Antibody replacements against a chlorophyte DNA repair methyltransferase

The target is methylated-DNA--protein-cysteine methyltransferase from core chlorophytes: MVATASDGEKRQRPPTQHEQNVYKACSLIPEGKVSTYGALATILKSAPRAVGQALKRNPFAPEVPCHRVVSSSLHIGGFNGTWGKTSQVARKKEMLLMEDVSFETEDTVSATSVIPCAALAKLYNLHELSCKQPEDCQI

The starting antibody Fv, numbered sequentially along each chain, is: VH: EVHLLESGGNLVQPGGSLRLSCAASGFPFSKHHFSWVRQAPGKGLEWVSGVTSDSSRIDYADAVKGRFTITRDNSKNTLYLQMNSLRAEDTAIYYCAKFLGIEALRPFSSWGQGTLVTVSS VL: DIQMTQSPSSLSASVGDRVTITCQASQDIKIKLAWYQQKPGKAPELRIYDAVVLQTGVPSRFSGSGSGTDFTFTISSLQPEDIATYYCQQYYNSTTTFGPGTKVDIK

Every structure here is computed, and every binding outcome is inferred from those models rather than measured.

What does heavy I102L with light V52L do to the starting design? Heavy I102 rests on target M98 and hydrogen-bonds through its backbone to target E31, while light V52 touches target L123. Predicted binding is improved, and this variant becomes the template, the design on which further replacements are made. Heavy L102 keeps the old contacts, and light L52 reaches target A119 as well as L123. Heavy L100 shifts from target E31 to D100, and heavy E103 loses its salt bridge to target R68. The longer light L52 may cover the target helix better, though neither replacement is tested alone.

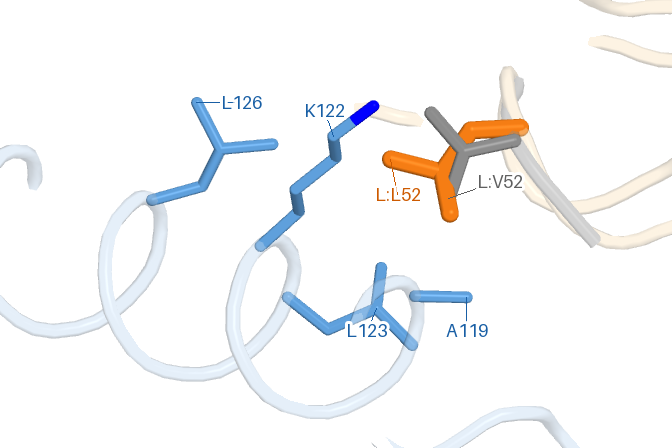
Light V52L is shown with the old side chain gray, the new one orange, and target A119, K122, L123 and L126 blue. The close-ups each come from a single predicted structure, whose polar contacts are dashed; only those that persist from model to model count as bonds in the text.

How does heavy G101P+E103D with light V53I fare? The backbones of heavy G101 and E103 hydrogen-bond to target D100 and E31, respectively, and light V53 lies against target P30, K33 and I115. Predicted binding is greatly reduced. The antibody docks differently: heavy P101 meets target F60, E63 and V64, heavy D103 pairs with target K24, and light I53 grazes target L28. Proline restricts the backbone and lacks an amide hydrogen, which could disrupt the loop, but the other replacements may contribute.

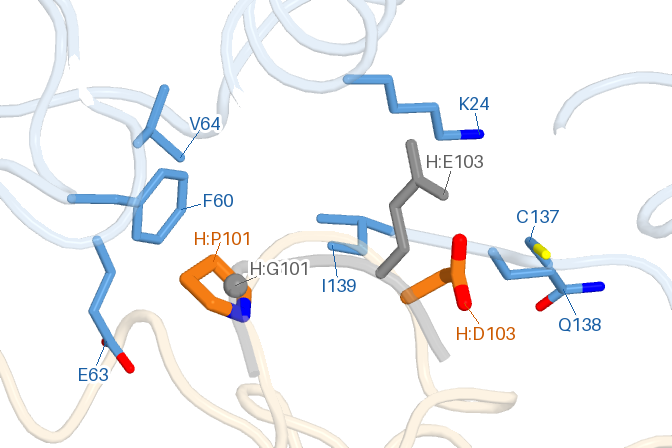
Heavy G101P+E103D appears near target K24, F60, E63 and V64, with the old binder laid onto the new pose.

What follows from heavy L100R with light T56Y? Heavy L100 leans on target D100, and light T56 hydrogen-bonds to target S113 and the backbone of T112. The pair sharply reduces predicted binding. No reliable docking emerges, so contacts cannot explain the loss, although either larger side chain might crowd the interface.

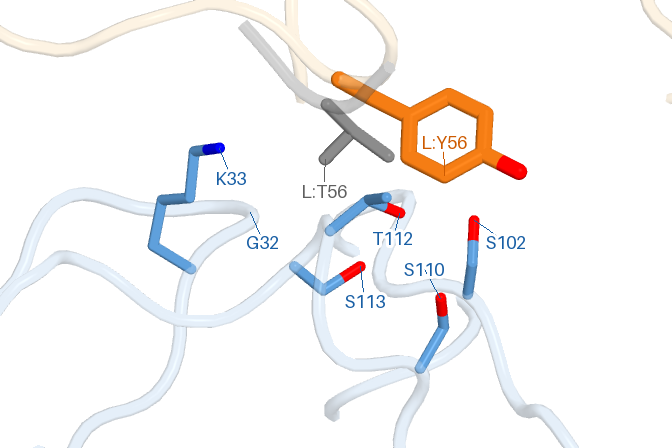
Light T56Y is shown with target K33, T112 and S113.

What happens with heavy E103K alone? The glutamate lies against target E31 and bonds to it through the backbone, bringing negative charges close together. Predicted binding is improved, and the template takes on K103. Lysine preserves the packing and backbone bond, while heavy R106 loses its bond to the backbone of target E31. Relief of charge repulsion is the likely benefit.

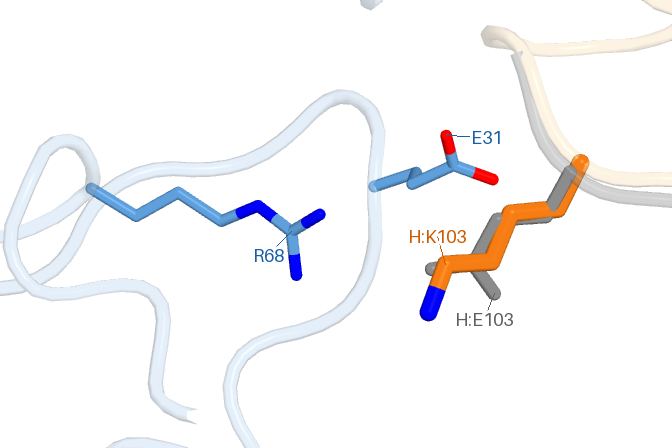
Heavy E103K appears beside target E31 and R68.

How does heavy K103S compare, given that the lysine touches target E31 and forms a backbone hydrogen bond with it? Predicted binding is essentially unchanged, so the template keeps lysine. Serine retains the backbone bond and trades the packing for a side-chain hydrogen bond to E31, and heavy R106 regains its bond to that residue's backbone. This suggests that removing the acid matters more than adding a positive charge.

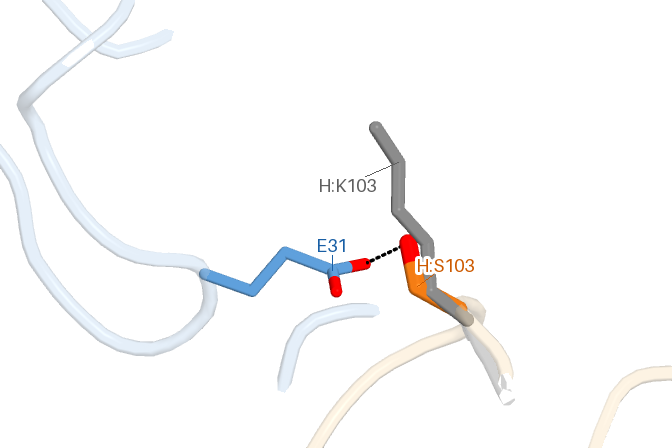
Heavy K103S is shown next to target E31.

What is the effect of light L52N, where the CDR-L2 leucine covers target A119 and L123? Predicted binding is greatly reduced, and the antibody cannot be placed with confidence. Asparagine is close to leucine in size but polar, so it probably suits this nonpolar helical patch poorly.

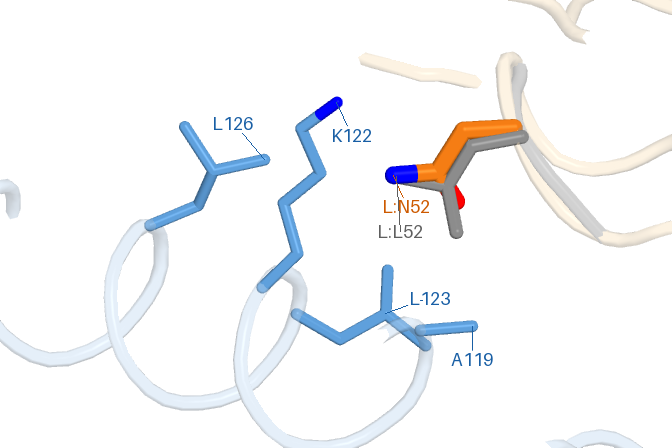
Light L52N appears with target A119, K122, L123 and L126.

Where does heavy K31R with light L52I+L54F lead? Heavy K31 touches target M98, light L52 covers target A119 and L123, and the light L54 backbone bonds to target K33. The result is strongly reduced predicted binding. Yet those contacts all persist, light I52 also reaches target K122, and only the bond from light T56 to target S113 disappears. The contacts do not explain so large a drop.

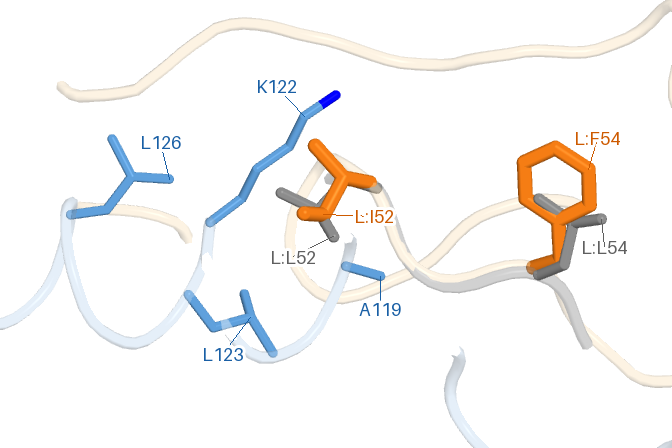
Light L52I+L54F is shown with target A119, K122, L123 and L126.

What comes of heavy H32K+R106Q with light T95V? Heavy H32 touches target M98 and bonds to its backbone, heavy R106 forms a salt bridge with target E31, and light T95 has no steady target contact. Predicted binding is improved, and all three enter the template. Heavy K32 keeps the M98 bond and adds a salt bridge to target D100, heavy Q106 hydrogen-bonds to E31, and light V95 still makes no lasting contact. Bonds from heavy S109 to target D100 and light T56 to target S113 vanish, and heavy K103 now sits near the like-charged target R68. The new salt bridge may outweigh these costs, but no variant isolates it.

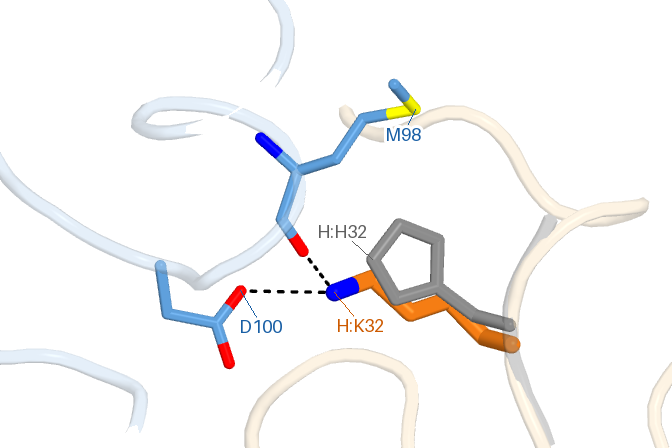
Heavy H32K appears beside target M98 and D100.

How does the template respond to heavy L102F? The leucine rests on target M98 and E99, with its backbone bonded to target E31. Predicted binding is reduced. Phenylalanine keeps these contacts and also presses on E31, while light T56 gains a bond to target K33. The added contacts do not account for the decline; perhaps the rigid ring fits less comfortably.

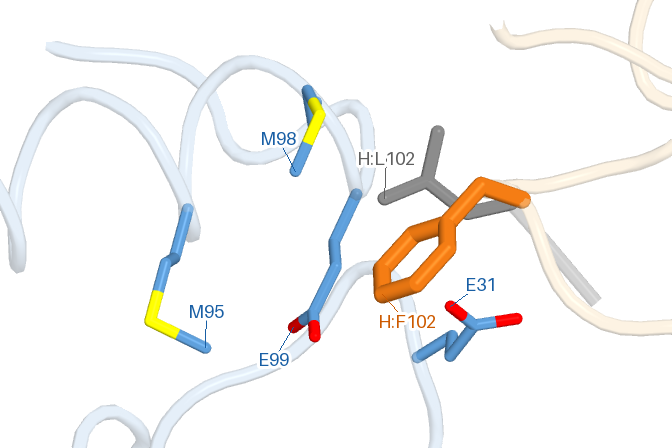
Heavy L102F is shown among target E31, M95, M98 and E99.

What about heavy L100G+S109A with light L52R? Heavy L100 lies against target D100, which heavy S109 only brushes, and light L52 sits on target A119 and L123. This combination greatly reduces predicted binding and leaves no dependable model of the complex. Arginine may be unwelcome on the nonpolar patch, and glycine may loosen CDR-H3, but their effects cannot be separated.

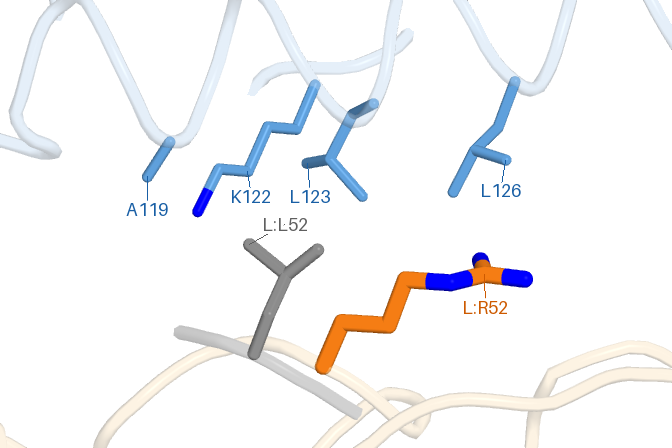
Light L52R appears with target A119, K122, L123 and L126.

What does heavy L100D with light V53M bring? Heavy L100 contacts target D100, and light V53 contacts target P30 and K33. Predicted binding is steeply reduced, with the docking left uncertain. An aspartate facing target D100 would plausibly be repelled, and the longer methionine might also fit poorly.

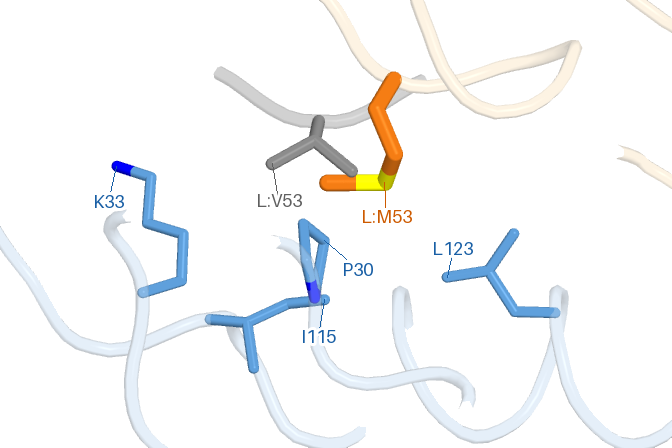
Light V53M is shown with target P30, K33, I115 and L123.

How does heavy G101D turn out, replacing a glycine whose backbone bonds to target D100? On its own it greatly reduces predicted binding, and no trustworthy pose is found. Aspartate would add bulk and negative charge near target E31, E99 and D100. Together with the earlier proline variant, this suggests a need for glycine's small size or flexibility.

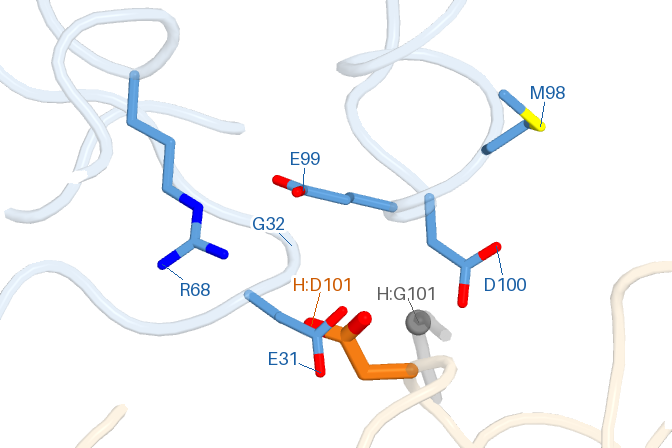
Heavy G101D, laid onto the earlier design's pose, appears near target E31, M98, E99 and D100.

What results from heavy L102N with light I31L? Heavy L102 touches target M98 and E99 and bonds through its backbone to target E31, while light I31 skims target L123 and L126. Predicted binding is reduced. Heavy N102 keeps the E31 bond and M98 contact but loses E99, light L31 settles on L126, and heavy Q106 loses its bond to E31. Poorer nonpolar packing at heavy 102 is a possible cause, though the light replacement may share responsibility.

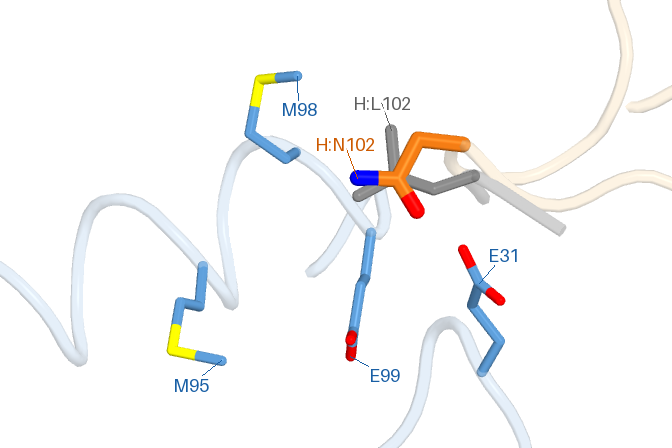
Heavy L102N is shown among target E31, M95, M98 and E99.

How does heavy F99K with light Y49N perform? Heavy F99 hardly reaches target D100, whereas the framework residue light Y49 lies across target P30 and K33 and bonds to the E31 backbone. The variant has reduced predicted binding. Heavy K99 remains marginal and light N49 merely grazes P30, although light V53 picks up target I115. Losing the tyrosine's ring and hydroxyl probably matters, but the heavy replacement could also disturb its loop.

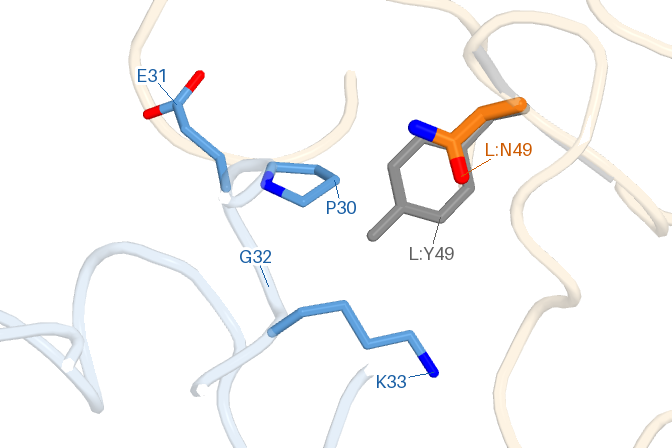
Light Y49N appears with target P30, E31, G32 and K33.

The best design carries heavy H32K+I102L+E103K+R106Q and light V52L+T95V. Its interface is confidently modelled, and its predicted binding is greatly improved over the start. Its sequence is: VH: EVHLLESGGNLVQPGGSLRLSCAASGFPFSKKHFSWVRQAPGKGLEWVSGVTSDSSRIDYADAVKGRFTITRDNSKNTLYLQMNSLRAEDTAIYYCAKFLGLKALQPFSSWGQGTLVTVSS VL: DIQMTQSPSSLSASVGDRVTITCQASQDIKIKLAWYQQKPGKAPELRIYDALVLQTGVPSRFSGSGSGTDFTFTISSLQPEDIATYYCQQYYNSVTTFGPGTKVDIK

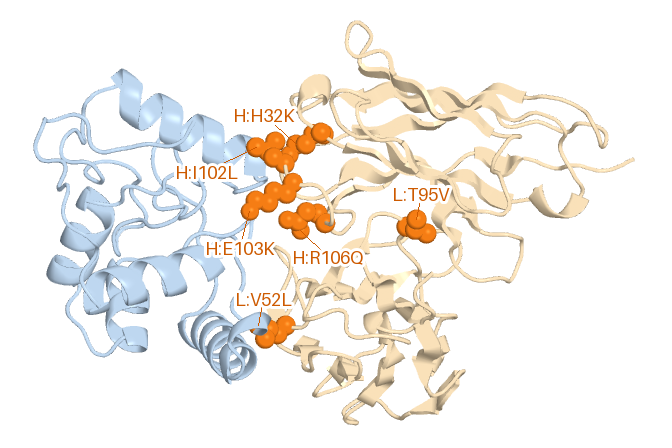
The whole final complex shows the target pale blue, the binder pale orange, and side chains that differ from the start as orange spheres.

The predictions favor a heavy chain that complements the target's acidic loop residues: lysines at heavy 32 and 98 pair with target D100, while heavy Q106 and the CDR-H3 backbone bond to target E31. They favor leucine at heavy 100, glycine at 101, leucine over phenylalanine at 102, and lysine or serine over glutamate at 103. On the light chain, the preferred design places leucine at 52 against target A119 and L123, sets Y49 and V53 against target P30 and K33, and bonds T56 to the backbone of target T112. Support for several of these choices comes only from modelled contacts or combined replacements. The clearest things to avoid are acids at heavy 101 and 103, a bulky ring at heavy 102, and a polar side chain at light 52.